# Mutating a minibinder against a Blastococcus STAS domain

The target is a STAS domain-containing protein from Blastococcus.

Target sequence: MPGADATALSVEVRRDGDRPVVAASGELDVLGRELLDAVLSHVRETHSGVVAVDLSGVSFVDSHGLAPALGADVVLVAASPPVCRLLRLMGLPVPAMR

Starting minibinder sequence: PPRRVRVTLADGSEIVVDLDDAEPIEVDGEPAGEVPVTVNGRPYLLRYMYNPDDPDPDLSPYVVLKNPDGSLDLDNWLTVTRRVTPV

All structures and outcomes described here are computed, and none has been measured in an experiment.

## R47H and L59K

The first mutant carries R47H and L59K. Binder R47, in strand 4, lies against target L89 and hydrogen bonds to its backbone, while loop residue L59 has no stable contact. The binder's predicted grip on the target tightens, and this mutant becomes the running best.

H47 still touches target L89 and K59 stays free, but binder K66 now supplies a hydrogen bond to the L89 backbone, and binder W77 gains contact with target S63 and M90. The shorter histidine may leave room for K66, although neither mutation is tested alone.

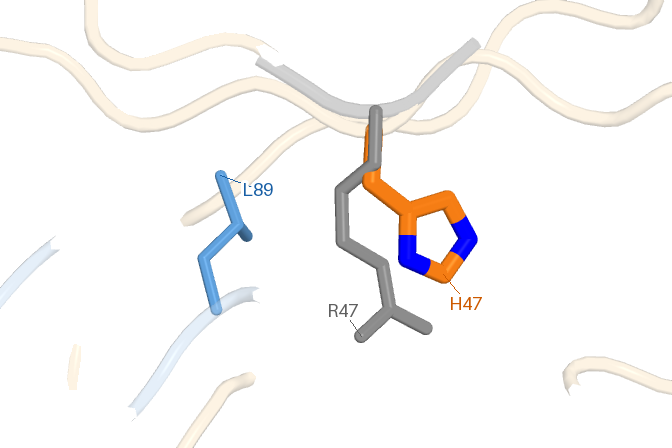
R47H beside target L89, with the old side chain in gray, the new one in orange and the target in blue. In every panel, a dashed line is a polar contact in that particular model; some don't hold up in repeat predictions, and the text doesn't count them.

## Y62W and L78Q

Binder Y62, in strand 5, rests on target P82 and R85, and the loop backbone at L78 hydrogen bonds to target S63 and H64. For Y62W with L78Q, the computed binding verdict is unfavorable.

W62 bonds to the backbone of target V61 and touches D62, R85 and L86, but Q78 disengages and binder H47 leaves target L89. The new tryptophan contacts apparently fail to repay these losses.

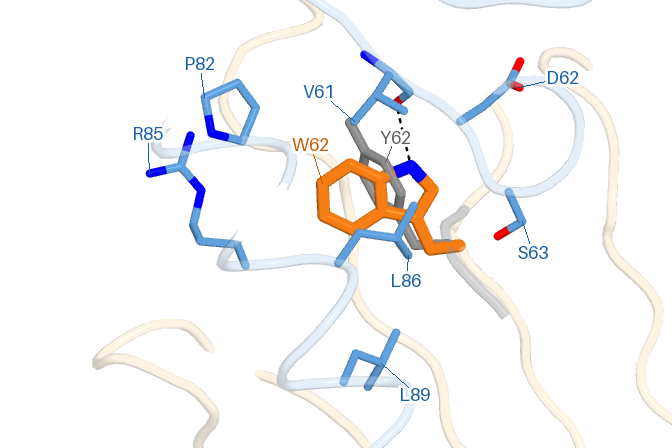
Y62W, with the old binder laid onto the new pose, near target V61, D62, P82, R85 and L86.

## E30D and A32L

Binder loop residue E30 forms a salt bridge with target R85, and A32, in strand 3, grazes target L89. The model estimates that E30D with A32L diminishes binding.

D30 pairs with target R88 instead. L32 reaches target L89, but binder V27 loses it, and the binder loop at L78 and T79 gives up contacts with target H64 and V30. The leucine may simply displace a neighbor on an already covered surface.

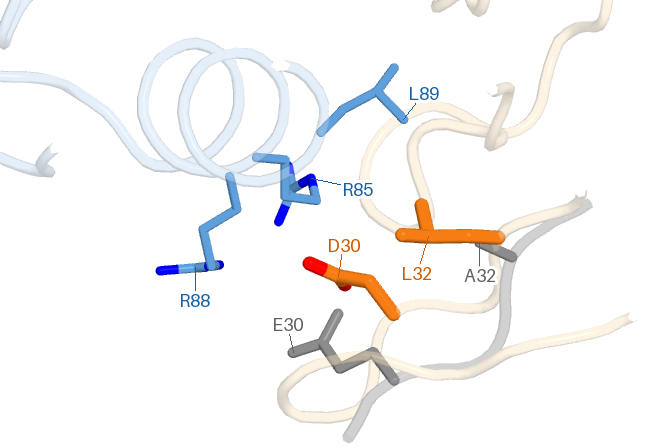
E30D and A32L with target R85, R88 and L89.

## W77E and R82G

Both mutations fall in binder loop positions. W77 covers target S63, H64, A67, L70 and M90, while R82 lies on target F60 and forms a salt bridge with E27. Predicted affinity improves, and the pair is carried into the running best.

The pose shifts, and E77 has no lasting contact. The G82 backbone hydrogen bonds to target D62, binder T79 bonds to target H64, and binder L74 meets target L70. Backbone bonds to target S63 and H64 pass from binder L78 to V80. Shedding two large side chains plausibly lets the loop settle in a new register, outweighing their lost contacts and the broken bridge from binder E30 to target R85.

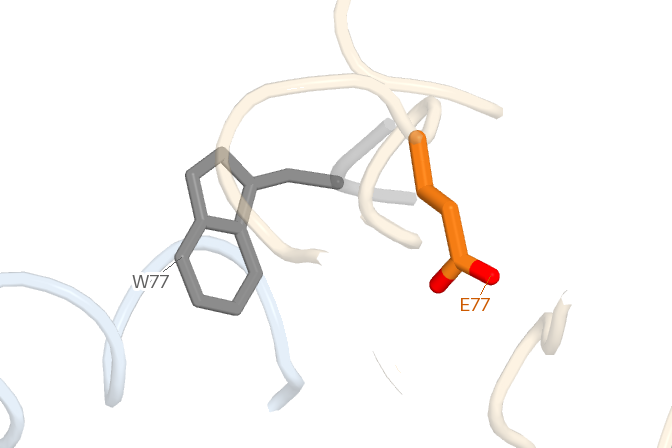
W77E, with the old binder laid onto the new pose and no target residue close enough to draw.

## A10G and R83E

In the binder's loops, A10 touches target H64, and R83 lies on target F60 while forming a salt bridge with E27. A10G with R83E is expected to impair binding severely.

Neither new residue holds a contact, and the hydrogen bonds from binder T79 and G82 disappear. Charge reversal is a likely contributor, since glutamate would be repelled by target E27.

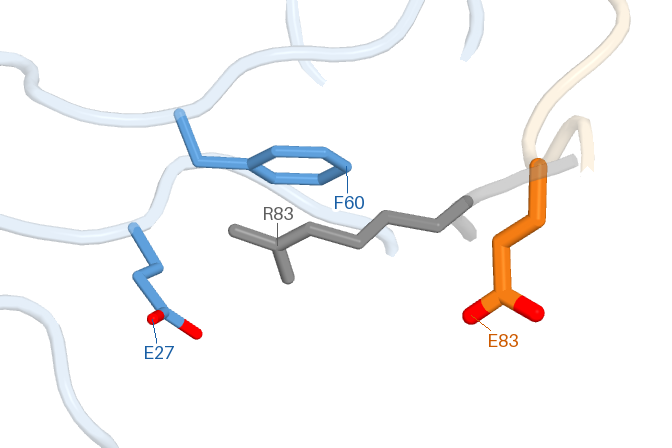
R83E with target E27 and F60.

## Y62W and R83I

This mutant replaces binder Y62, which sits on target P82 and R85, and binder R83, the partner of target E27 and F60. In the model, association seems to deteriorate sharply.

The pose moves, with W62 bonding to the target V61 backbone and adding contact with D62 and L86. I83 finds no partner, and the binder loses contacts at target L70, R88 and L89. Isoleucine cannot form the salt bridge, though the tryptophan may share the blame.

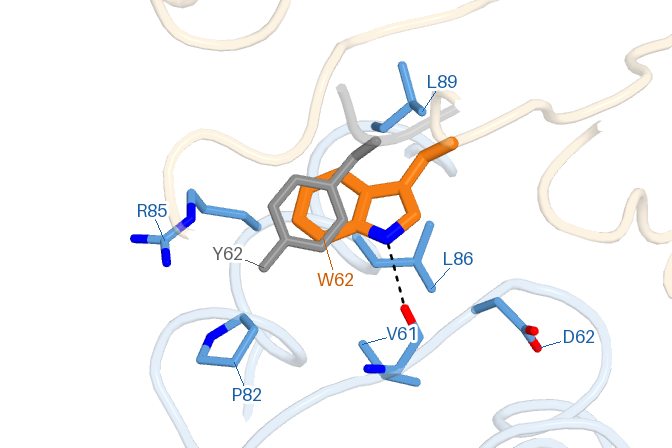
Y62W among target V61, D62, P82, R85, L86 and L89.

## V27M and Y62W

Here Y62W, at the contact with target P82 and R85, accompanies V27M, in a binder loop that touches target R88 and L89. The predicted grip loosens greatly.

W62 keeps the tyrosine's partners, and M27 retains target L89 but not R88. So modest a change in contacts does not explain so large a drop.

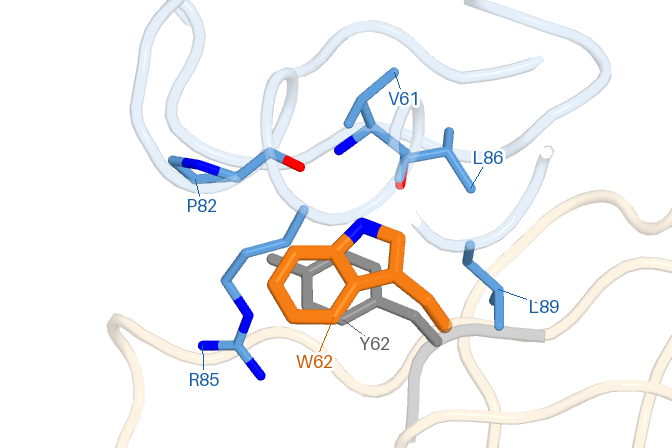
Y62W near target V61, P82, R85, L86 and L89.

## L72D and G82Y

Binder loop residue L72 nestles against target M90 and L92, and the G82 backbone bonds to target D62. The computed verdict on L72D with G82Y is strongly unfavorable.

The model cannot place this mutant reliably. Aspartate would bring charge to a hydrophobic patch, and tyrosine could crowd the close approach that glycine permits, so either may be responsible.

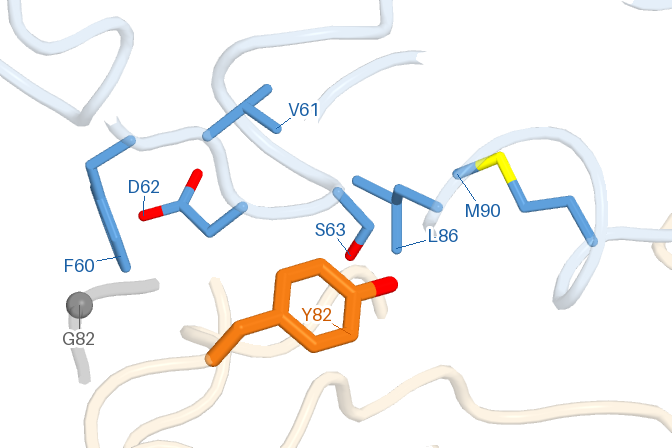
G82Y, laid onto the earlier design's pose, near target F60, V61, D62 and S63.

## H47K and G82I

H47K changes a binder contact with target L89, and G82I changes the residue whose backbone bonds to target D62. The model estimates that binding is greatly diminished.

K47 still touches target L89, but I82 only brushes target D62 and S63, and binder V80 loses its backbone bond to target H64. A branched side chain may hold the loop off the surface. New contacts with target R85 do not compensate.

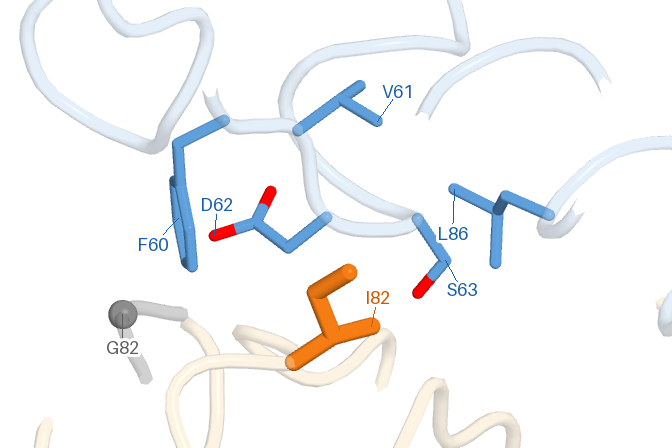
G82I, with the old binder laid onto the new pose, near target F60, V61, D62, S63 and L86.

## G82W and R83M

These neighboring mutations replace the binder residues that engage target D62, E27 and F60. Predicted affinity falls far below that of the running best.

Both new residues lack a stable contact. Binder K59 takes over target E27 and F60, but contacts with target S63, L70 and R88 are lost. A substitute salt bridge seems insufficient once this end of the loop lets go.

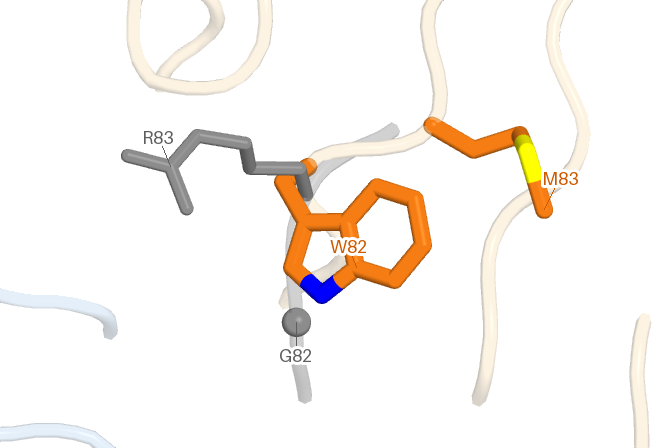
G82W and R83M, with the old binder laid onto the new pose and no target residue near enough to show.

## Y48A and K66L

Binder Y48, in strand 4, only skims target L89. K66, in strand 5, bonds to the L89 backbone and leans on target M90. Y48A with K66L is predicted to impair binding.

A48 remains marginal, and L66 loses both partners. Leucine has no side-chain donor for a backbone carbonyl, which offers one explanation; removing the tyrosine ring might also unsettle the binder's sheet.

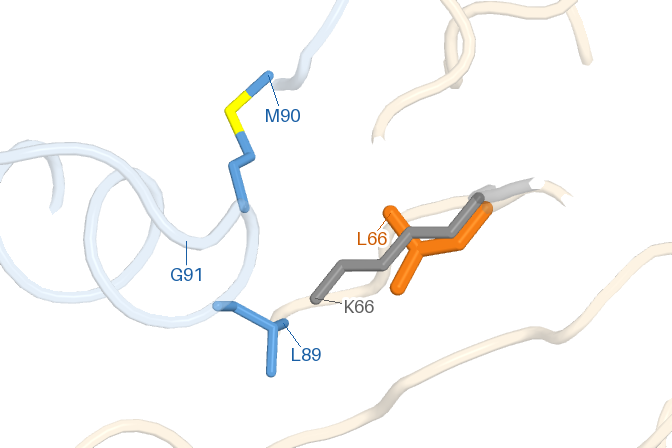
K66L beside target L89, M90 and G91.

## V64R and R83Q

Binder V64, in strand 5, sits against target L89 and M90, while R83 engages target E27 and F60. With V64R and R83Q, modelled association deteriorates badly.

No trustworthy pose emerges. Arginine would force a long, charged side chain into a hydrophobic contact, and glutamine lacks the charge to pair with target E27.

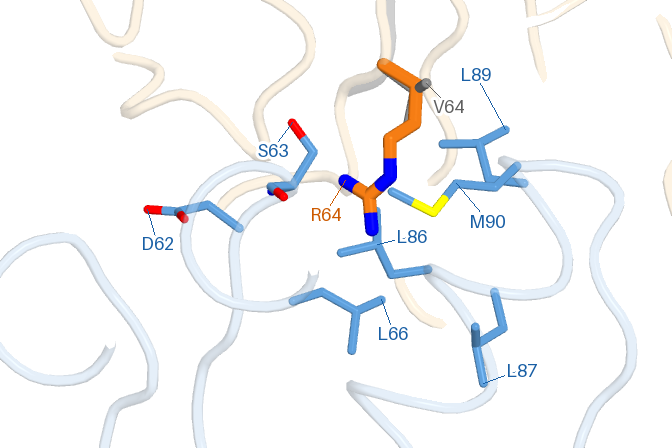
V64R, laid onto the earlier design's pose, among target D62, S63, L86, L89 and M90.

## V63G and V80N

Binder V63, in strand 5, lies at the fringe of target L86 and L89, and the V80 backbone bonds to target S63 and H64. After V63G and V80N, the predicted grip is much looser.

G63 stays peripheral, and N80 touches target S63 and H64 without the backbone bonds. Binder T81 now bonds to target S63, while T79 loses both residues. The loop appears to slip, and glycine may also weaken the strand.

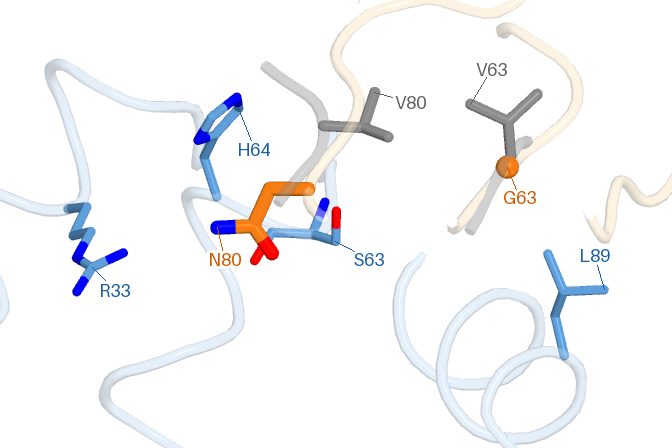
V80N and V63G with target R33, S63, H64 and L89.

## P52M and Y62W

Binder loop residue P52 makes glancing contact with target R85, which Y62 also touches along with target P82. For P52M with Y62W, the computed verdict is heavily unfavorable.

The binder's placement is too uncertain to assign contacts. Every mutant containing W62 fares worse, suggesting that tyrosine fits better, though tryptophan is never tested alone.

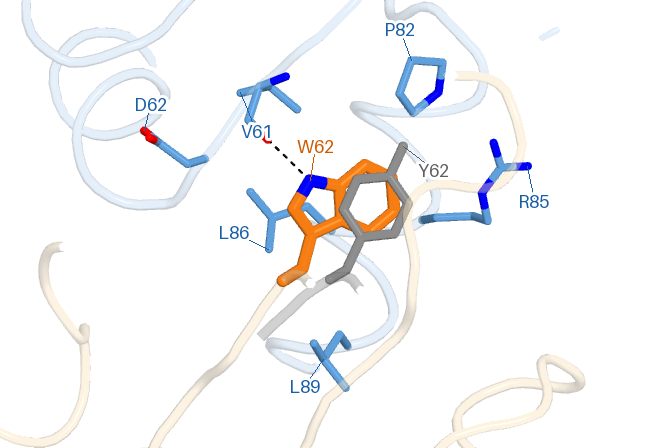
Y62W with target V61, D62, P82, R85, L86 and L89.

## V63A and L72A

These mutations shorten binder V63, at the edge of target L86 and L89, and binder L72, which covers target M90 and L92. The model estimates a large loss of binding.

It finds no dependable pose. Alanine is probably too short to cover the patch that leucine reaches, and trimming V63 may remove support within the binder.

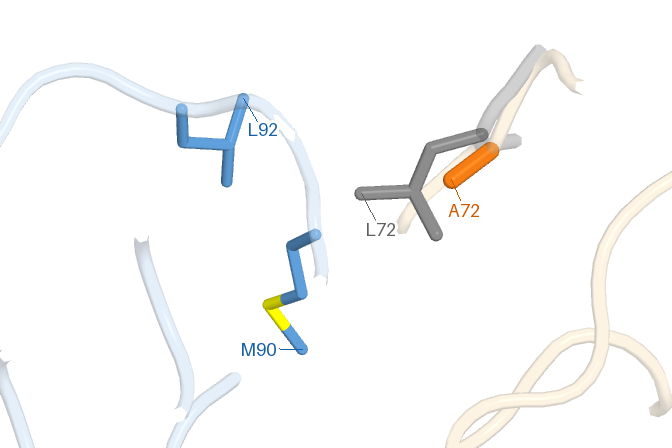
L72A, laid onto the earlier design's pose, beside target M90 and L92.

## L72W and G82Y

This mutant enlarges binder L72, on target M90 and L92, and binder G82, at target D62. Predicted affinity is greatly reduced relative to the running best.

Again the pose is unresolved. Tryptophan preserves hydrophobicity but may be too bulky. Since G82Y is also present, neither this mutant nor the one with L72D isolates position 72.

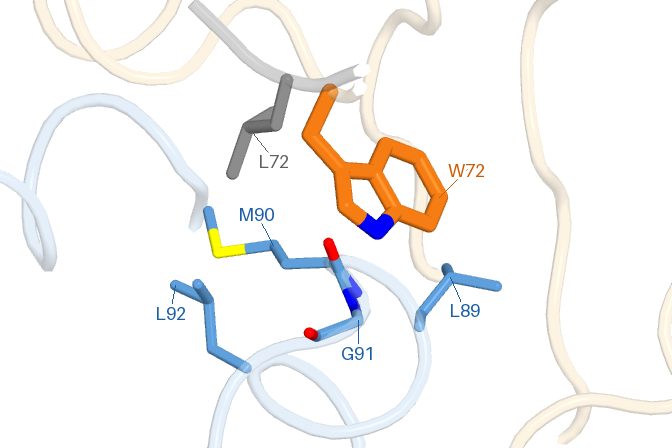
L72W, laid onto the earlier design's pose, near target L89, M90, G91 and L92.

## D53W and V80H

Binder loop residue D53 has no persistent contact in the running best, whereas the V80 backbone bonds to target S63 and H64. D53W with V80H is expected to impair binding substantially.

W53 spreads over target P81, P82 and R85, but H80 merely touches target H64, and binder T81 picks up the bond to target S63. As with N80, the loop seems to slip, and the added aromatic contact does not offset the losses.

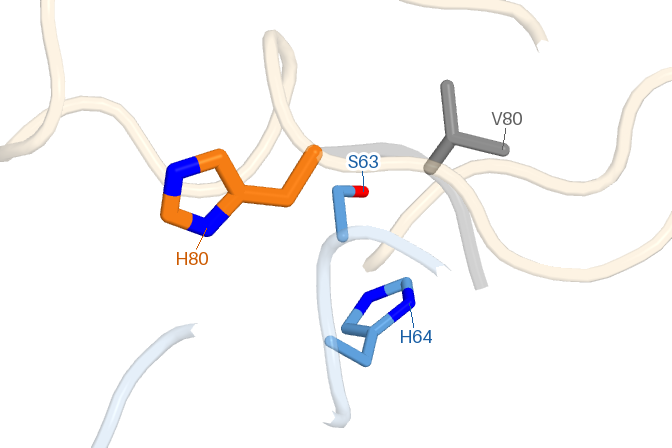
V80H, with the old binder laid onto the new pose, beside target S63 and H64.

## P52E and V64L

Binder P52 grazes target R85, and V64 contacts target L89 and M90. With P52E and V64L, association seems to deteriorate steeply in the model.

E52 gains a salt bridge to target R85 and L64 keeps the valine's partners, yet contacts with target S63, L70 and R88 vanish. The longer leucine may prop the surfaces apart, or losing proline may loosen its loop.

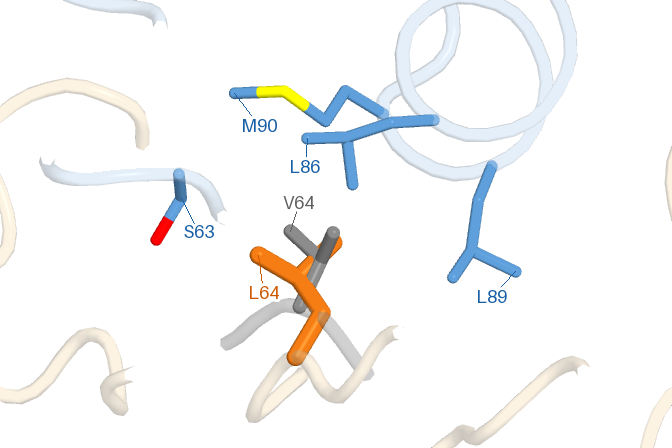
V64L among target S63, L86, L89 and M90.

## T38E and Y48W

Binder T38, in strand 3, makes no regular contact, and Y48, in strand 4, only skims target L89. T38E and Y48W tighten the predicted grip, and both join the running best.

E38 stays off the target and W48 remains marginal. However, binder D28 gains a salt bridge to target R85, and binder M49 now lies against that arginine. The benefit appears indirect, and the contacts do not reveal which mutation causes it.

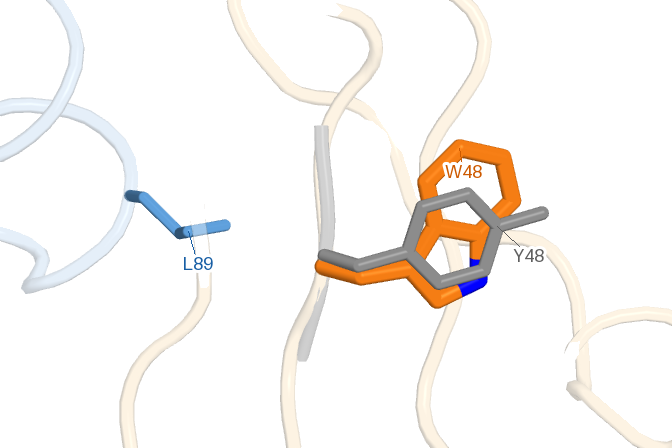
Y48W beside target L89.

## What the target wants from a binder

The best design overall carries T38E, R47H, Y48W, L59K, W77E and R82G. It has a confidently modelled interface and is predicted to bind far better than the starting design.

Final sequence: PPRRVRVTLADGSEIVVDLDDAEPIEVDGEPAGEVPVEVNGRPYLLHWMYNPDDPDPDKSPYVVLKNPDGSLDLDNELTVTGRVTPV

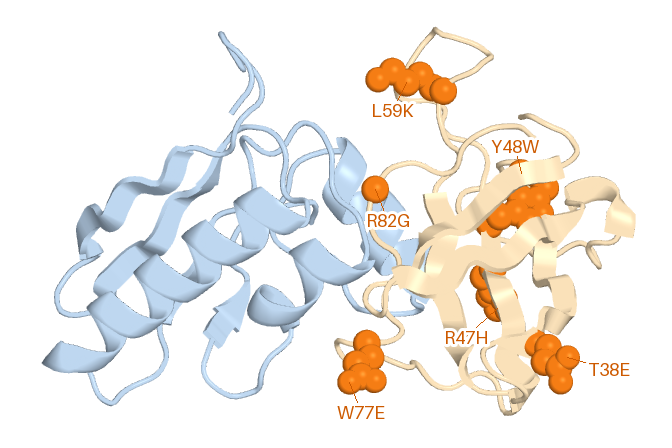
The final complex, with the target in pale blue, the binder in pale orange and side chains that differ from the start as orange spheres.

Because mutations come in pairs, the preferences at single positions are inferences. Over target L89, M90 and L92, the predictions favor modest hydrophobic side chains, namely binder V27, V64 and L72, flanked by H47 and a hydrogen-bond donor, K66, for the L89 backbone. At target R85 and R88 they favor acidic partners, binder D28 and D53, with M49 and Y62 lying against R85.

Along target D62, S63 and H64, they favor a close-fitting loop: binder T79 bonds to H64, while V80 and G82 bond through their backbones. Binder R83 completes this stretch with a positive charge for target E27 and a long side chain over F60.

The predictions disfavor bulk at binder position 82, loss of arginine at 83, tryptophan at 62, and changes of size or polarity at 64, 72 and 80. An added contact or salt bridge appears to be worth little when it comes at the cost of the loop's fit.